The starting design was an 81-residue helical minibinder that lay with its second helix against a putative ester cyclase from Cognatishimia. Every structure and binding outcome described here was computed, not measured.

Target sequence: MSEKVKLLEQWFQRVWNEADLDAIDDYFSQDTKAGGLMPDMRLGPQDFKDFVPLILALLDDLHIELLNNTENEDWLQSLYKVTALSAATSAPIQVLGQVTVRVENGKIIEAYNCFDFMGFFEQLGQLPEQSIAICLTGGNLR

Starting binder sequence: SLARFARNLDAALEAVLATMSSPKDQAKLRELTEPMRRFGIKILNHEREKLGEGPEADAALDDIGDPMVAGFAKILVANAR

Predicted structure:
């Protein structure tokens, strides 16, 4: 297992699976910029200390695991799977995501996440069922 | 507006705290509210950059911020139980 893969795996394990927010500083530098939540929004370490608890409040039994990894020089692209239960309904959640990270000096300094938020929020019951299908036909959700 | 979001979140927190008797549980709820406040403001600042300034932009921000407070309030109520 490469050092970059081990670093990203530990990031998901400590920060997300174990909810250890103090660990964020072990994986991010103060200048780290992470994108993928909202268009053109970048998050740093303090933003993640606020963001992670908000997501975790929606879930029980969160687990994130890496499925496939591809590396080139300082870059790692990872396909990952998220499983959890809805905290509100106990319904199971399963979605995929992809993240591309750049690693320097043992820290993630850039990240570009492409996470299935529509599937995630649909399974949580916050979007109508089949929201993707409705939108693909040109329909509106509201 | 950002001020409306912060005021309404504070009001929601105080309303839920008033139903609780344990200082330890009240402290936990206050701690849970701080990320809601900070990240909510970050989201609304991001949206203001696209909307600009003025009364129309403020109204558009309130259309985003008011449902955000309602969602946070549900989480606060669930955690006060």
């Amino acid at each position: 297992m490469s050092e970059k893969v081990k670093l990203l795996e530990q990031w998901f394990q400590r920060v997300w699976n174990e909810a250890d927010l103090d660990a964020i500083d072990d994986y991010f530098s103060q200048d780290t910029k992470a994108g993928g939540l909202m268009p053109d929004m970048r998050l740093g370490p303090q933003d993640f200390k606020d963001f992670v608890p908000l997501i975790l409040a929606l879930l029980d039994d969160l687990h994130i695991e890496l499925l496939n990894n591809t590396e080139n020089e300082d870059w790692l692209q990872s396909l990952y799977k998220v499983t959890a239960l809805s905290a509100a309904t106990s319904a199971p959640i399963q979605v995929l995501g992809q993240v591309t990270v750049r690693v320097e000096n043992g820290k993630i300094i850039e990240a570009y996440n492409c996470f299935d938020f529509m599937g995630f929020f649909e399974q949580l019951g916050q979007l109508p069922e089949q929201s993707i299908a409705i939108c693909l036909t040109g329909g509106n959700l509201r | 507006s950002l001020a409306r979001f912060a005021r309404n979140l504070d009001a929601a927190l105080e309303a839920v705290l008033a139903t609780m008797s344990s200082p330890k549980d009240q402290a936990k709820l206050r701690e849970l509210t701080e990320p809601m406040r900070r990240f909510g403001i970050k989201i609304l600042n991001h949206e203001r950059e696209k909307l600009g300034e003025g009364p129309e932009a403020d109204a558009a921000l309130d259309d985003i911020g008011d449902p955000m407070v309602a969602g946070f309030a549900k989480i606060l109520v669930a955690n006060a139980r």

Along that helix, the binder's P35, M36 and R38 rested on a target helix bearing D50, P53 and L54, while its F39 sat among target L37, L43, D50, F51 and L54. Binder R38 and K42 formed salt bridges with target D50 and D47, respectively. Farther along, binder I43 and H46 met the target loop running from M38 to M41. From the binder's third helix, F72 touched target L54. This design served as the current lead until a variant outranked it.

Once P to H at position 35 was introduced in trial 1, the predicted interaction strengthened greatly. The histidine kept the proline's packing against target D50, P53 and L54, and added hydrogen bonds to D50 and the backbone of target K49. Proline cannot donate such bonds and tends to strain a helix, so both effects may have mattered. This variant became the current lead.

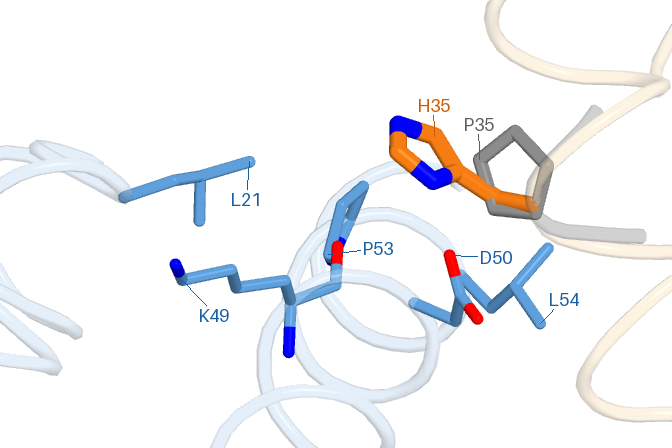
P to H at position 35, with the old side chain in gray, the new one in orange, and target K49, D50, P53 and L54 in blue. Each close-up shows one of several predicted models, with close polar atoms joined by dashes; a bond that most other predictions lack is treated as absent in the text.

Upon mutating F to E at position 72 and I to Y at position 75 in trial 2, the complex was predicted to form far less readily. The phenylalanine had only grazed target L54, and the glutamate found no lasting partner. The tyrosine stayed on target L58 and added a hydrogen bond to target Q126, but binder F39 and K42 each lost some contact, suggesting a disturbance that reached the second helix.

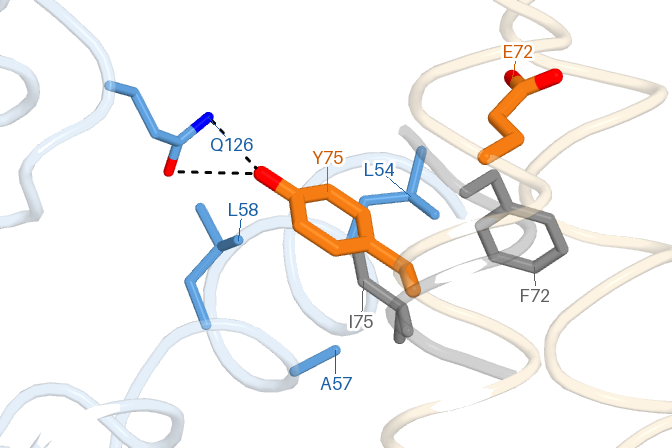
F to E at position 72 and I to Y at position 75, with target L54, A57, L58 and Q126.

Introducing H to E at position 35 and K to R at position 42 in trial 3 sharply decreased predicted affinity. The variant could not be placed reliably, so its contacts were unknown. A glutamate beside target D50 would plausibly be repelled, though the two mutations were not separated.

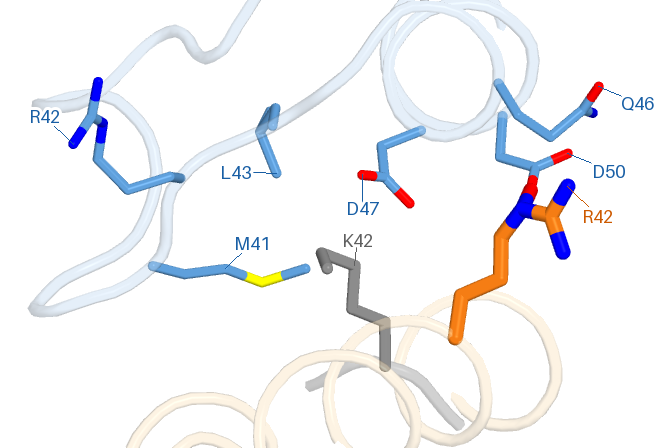
K to R at position 42, with target M41, R42, L43 and D47.

In trial 4, the form with H to Y at position 46 and F to Y at position 72 gripped the target about as tightly in the model. Like the histidine, binder Y46 lay against target M38 and M41 and hydrogen-bonded to the backbone of target P39. Binder Y72 made no consistent contact where there had been little before. The current lead was kept.

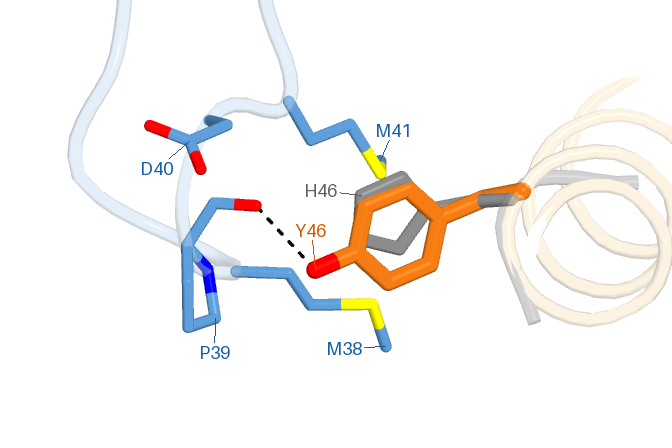
H to Y at position 46, with target M38, P39, D40 and M41.

For L to M at position 32, in trial 5, the predicted outcome was essentially no change in affinity. Both side chains rested on target P53 and A57, so one medium-sized hydrophobic residue apparently stood in for another. The leucine stayed.

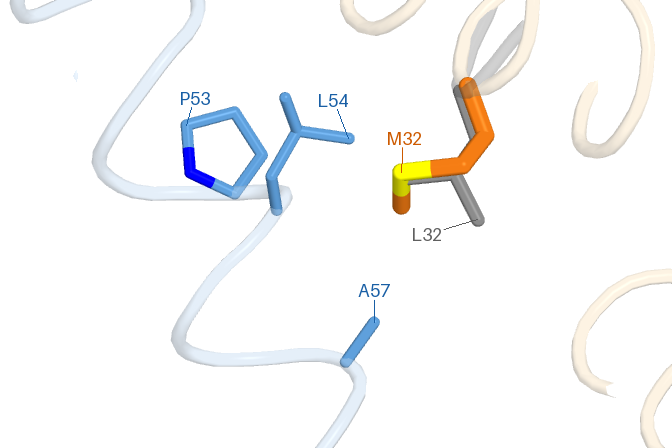
L to M at position 32, with target P53, L54 and A57.

After F to Y at position 39 and K to N at position 42 in trial 6, computed binding appeared much reduced. The tyrosine touched target M38 and L54 but left the rest of the phenylalanine's pocket, perhaps because a hydroxyl suited those largely nonpolar surroundings poorly. The short, neutral asparagine gave up the salt bridge to target D47. Either change could have been costly.

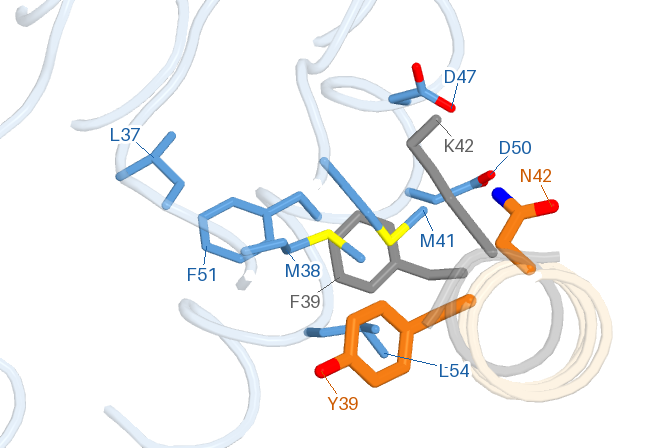
F to Y at position 39 and K to N at position 42, with target L37, M38, D47, F51 and L54.

Once H to F at position 35 and E to I at position 47 were introduced in trial 7, the modelled interaction weakened severely. No trustworthy binding arrangement emerged. Phenylalanine cannot make the histidine's side-chain hydrogen bonds, which offered a likely explanation, but binder E47 had touched target M38 and its replacement may also have counted.

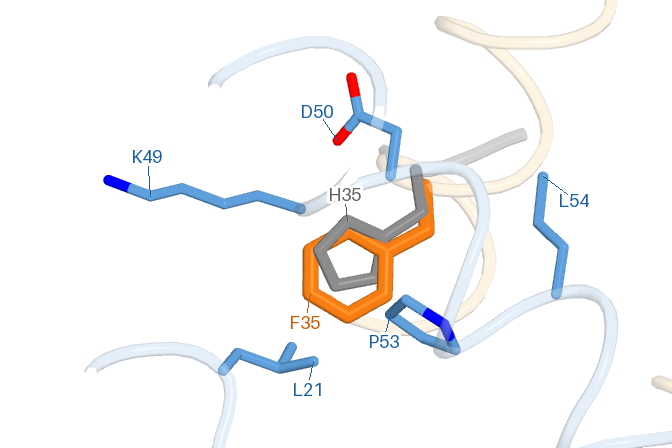
H to F at position 35, overlaid on the current lead's pose, with target K49, D50, P53 and L54.

Upon mutating I to V at position 75 and A to V at position 78 in trial 8, the complex was predicted to form more readily. Binder V75 eased away from target L58, while V78 reached target A87 and A88, which the alanine had not engaged. Binder N79 and R81 also gained hydrogen bonds to the target backbone at A57 and A87, respectively. The pair seemed to seat the end of the third helix better, and both mutations joined H35 in the current lead.

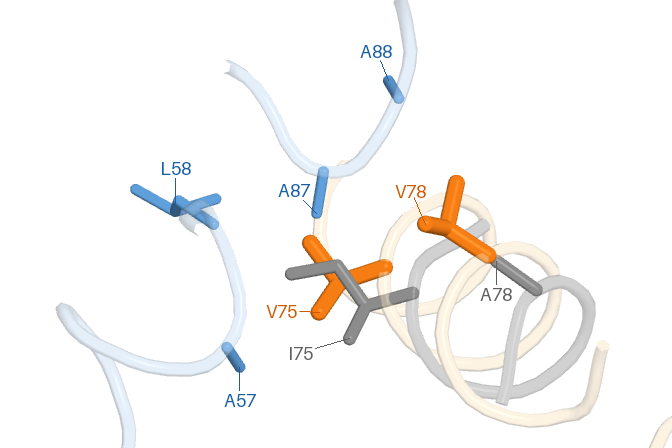
I to V at position 75 and A to V at position 78, with target A57, L58, A87 and A88.

Introducing F to N at position 39 and K to Y at position 42 in trial 9 greatly decreased expected affinity. The placement was too uncertain to read contacts from. By inference, the small, polar asparagine could not fill the phenylalanine's pocket, and the tyrosine had no positive charge to offer target D47.

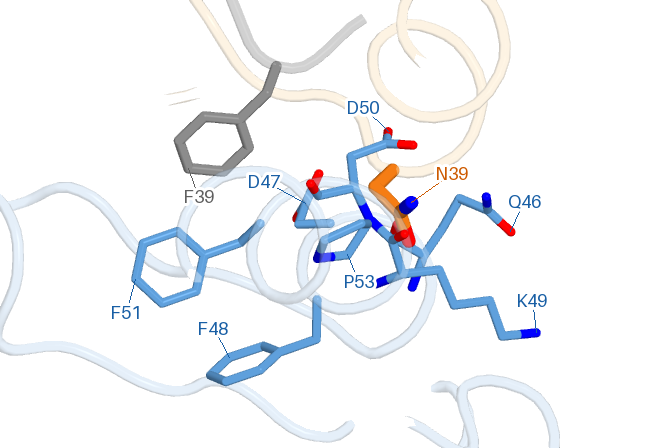
F to N at position 39, overlaid on the current lead's pose, with target D47, D50 and F51.

In trial 10, the form with H to Q at position 35 and V to M at position 78 was predicted to grip less tightly. The glutamine still touched target D50 and P53 but, although polar, reproduced none of the histidine's hydrogen bonds. The methionine remained on target A87 and A88, yet binder N79 and R81 lost their bonds to the target backbone, so the cost may have arisen at either site.

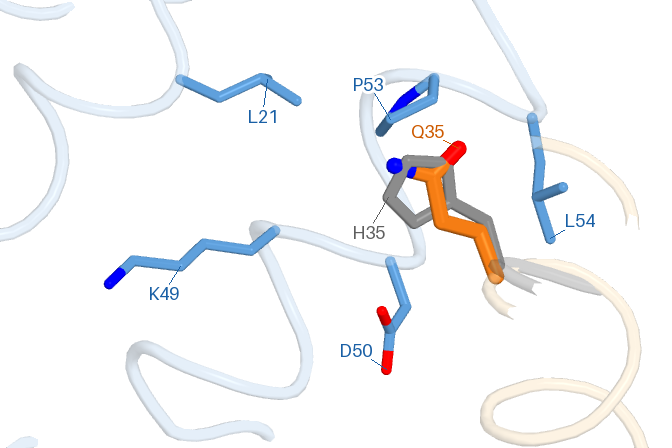
H to Q at position 35, with target K49, D50, P53 and L54.

For H to M at position 35 with M to I at position 36, in trial 11, the prediction was a large loss of affinity. Binder I36 touched target L54 as its predecessor had. Binder M35 lay against target D50 and P53 without reaching L54 or forming hydrogen bonds, making position 35 the likelier source of the loss.

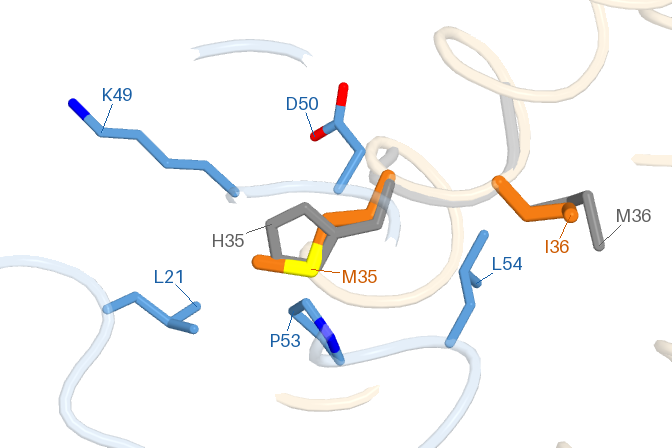
H to M at position 35 and M to I at position 36, with target K49, D50, P53 and L54.

After K to D at position 42 and I to F at position 43 in trial 12, modelled binding looked far weaker. The aspartate put a negative charge beside target D47, presumably turning attraction into repulsion. The phenylalanine kept the isoleucine's contact with target M38, but the binder shifted, and its F39 came away from target L37 and L43.

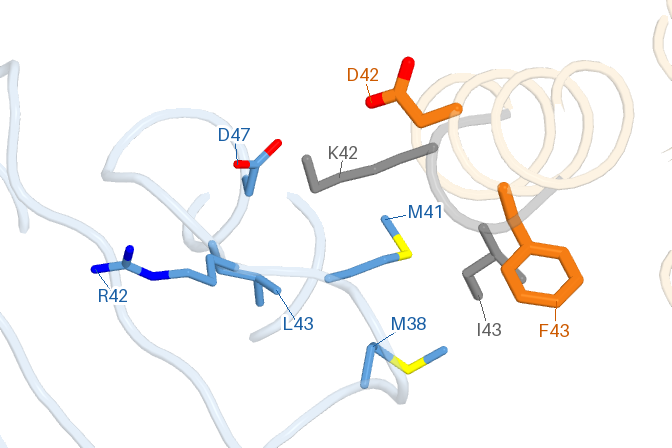
K to D at position 42 and I to F at position 43, with target M38, M41, L43 and D47.

Once I to S at position 43 was introduced in trial 13, the predicted interaction weakened. The isoleucine had leaned on target M38, whereas the serine merely brushed target M41. A new salt bridge from binder K50 to target D40 did not make up the difference. Because this mutation came alone, it suggested fairly directly that hydrophobic bulk was useful here.

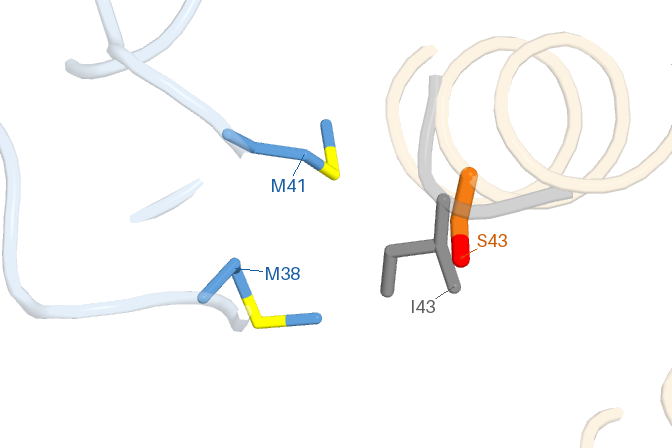
I to S at position 43, with target M38 and M41.

Upon mutating H to I at position 35 and M to I at position 36 in trial 14, the complex was expected to form much less readily. As in trial 11, binder position 36 held on to target L54, while position 35 retained only its packing against target D50 and P53. A nonpolar side chain again seemed a poor substitute for the histidine, although both trials also carried I36.

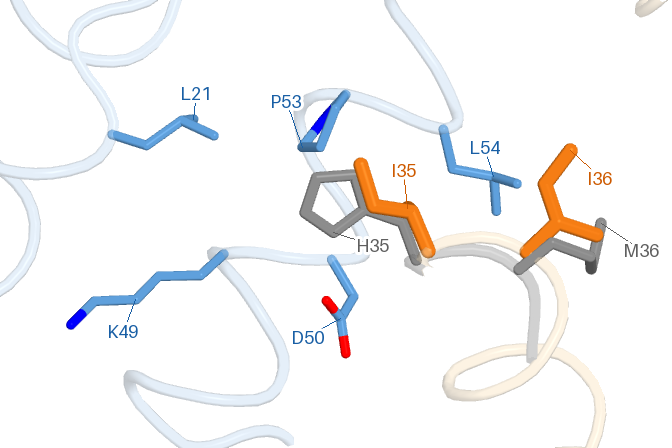
H to I at position 35 and M to I at position 36, with target K49, D50, P53 and L54.

Introducing K to H at position 42 and H to F at position 46 in trial 15 decreased computed affinity. Binder H42, shorter than lysine and usually uncharged, touched only target M41. Binder F46 still covered target D40 and M41 but had no side-chain donor for the backbone of target P39. Both sites thus lost polar interactions, which probably explained the decline.

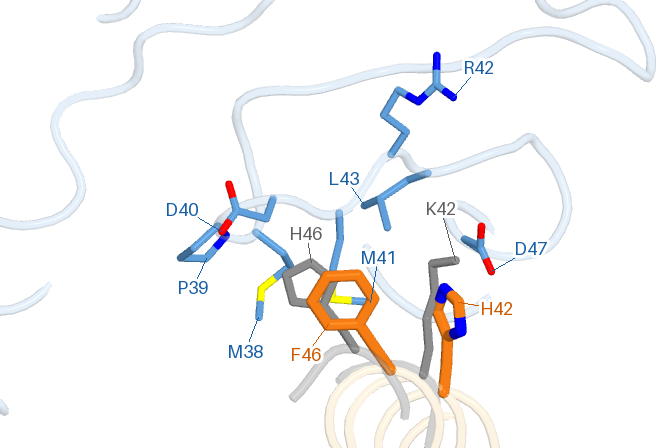
K to H at position 42 and H to F at position 46, with target P39, D40, M41 and D47.

In trial 16, the form with S to F at position 1 held the target about as tightly in the prediction. Neither residue made lasting contact from this end of the binder, so the added ring apparently had nothing to act on. The mutation was not carried forward.

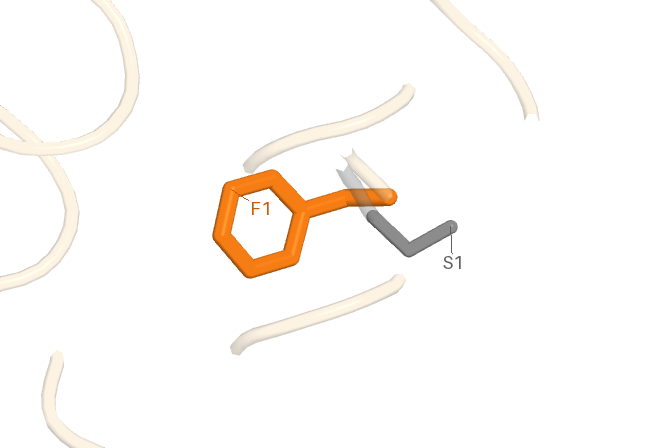
S to F at position 1, with no target residue near enough to draw.

For L to E at position 32 with R to E at position 38, in trial 17, the predicted outcome was a steep loss of affinity. The leucine's contact with target A57 and the arginine's salt bridge to target D50 both disappeared. The binder moved, and its H35 lost its hydrogen bonds. Placing two new acids near the target's acidic D50 plausibly drove the displacement.

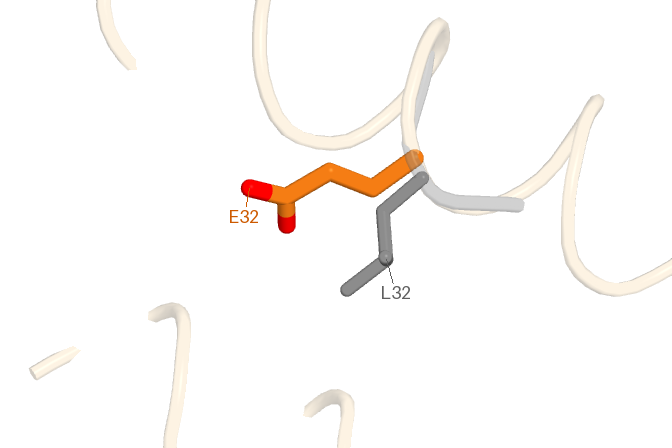
L to E at position 32, with the current lead overlaid on the variant's pose and no target residue near enough to draw.

After F to Y at position 39 and K to L at position 42 in trial 18, predicted binding appeared greatly reduced. As in trial 6, the tyrosine reached only target M38 and L54. The leucine spread across target M38, M41, D47, D50 and F51 but could not form the lysine's salt bridge. That broad packing evidently failed to offset what the pair had removed.

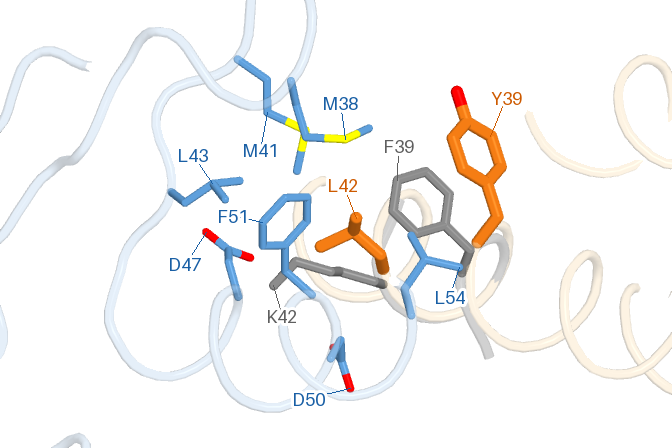
F to Y at position 39 and K to L at position 42, with the current lead overlaid on the variant's pose beside target M38, M41, D47, F51 and L54.

Once L to I at position 32 and K to R at position 42 were introduced in trial 19, the modelled interaction weakened. The arginine preserved the salt bridge to target D47 and the hydrogen bond to the backbone of target R42, but not the packing against target L43. The isoleucine left target A57, and binder H46 lost its bond to target P39. Shape may therefore have mattered as well as charge, though neither mutation was tested alone.

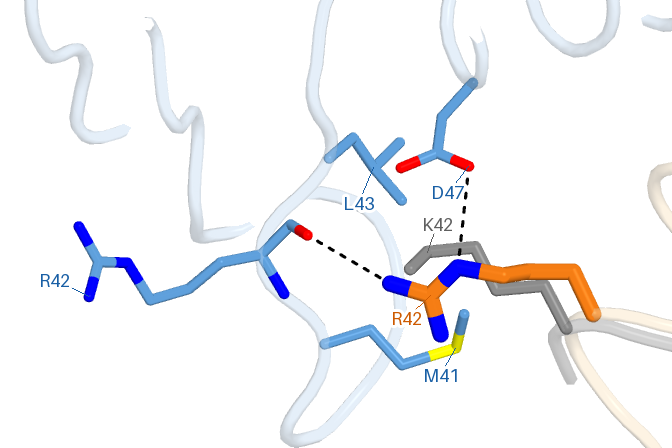
K to R at position 42, with target M41, R42, L43 and D47.

The best design overall came from trial 8 and carried P to H at position 35, I to V at position 75 and A to V at position 78. It ranked far above the starting design in predicted binding, and its interface was modelled with confidence.

Final binder sequence: SLARFARNLDAALEAVLATMSSPKDQAKLRELTEHMRRFGIKILNHEREKLGEGPEADAALDDIGDPMVAGFAKVLVVNAR

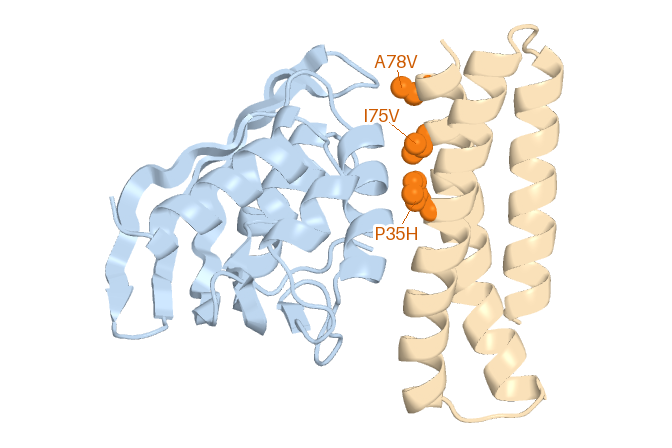
The whole final complex, with the target in pale blue, the binder in pale orange, and the mutated side chains H35, V75 and V78 as orange spheres.

Taken together, the predictions favored a binder whose second helix combined a hydrophobic center with partners for the target's acids and exposed backbone. They preferred histidine at position 35, bonding to target D50 and the K49 backbone, and phenylalanine at position 39, nestled among target L37, L43, F51 and L54. Around these, they favored positive charges, with binder R38 facing target D50 and binder K42 facing target D47. Support for positions 38, 39 and 42 came entirely from paired mutations, so their individual shares remained uncertain.

Toward the edges, the predictions favored a hydrophobic side chain at position 43 against target M38, and a ring able to donate a hydrogen bond, histidine or tyrosine, at position 46. Leucine and methionine served about equally at position 32. Valines at positions 75 and 78 were favored as a pair, with the binder's tail resting on target A57, A87 and A88. The predictions argued against acidic residues facing target D47 or D50, tyrosine or asparagine at position 39, and substitutions that kept packing at the expense of the hydrogen bonds and salt bridge made by binder H35 and K42.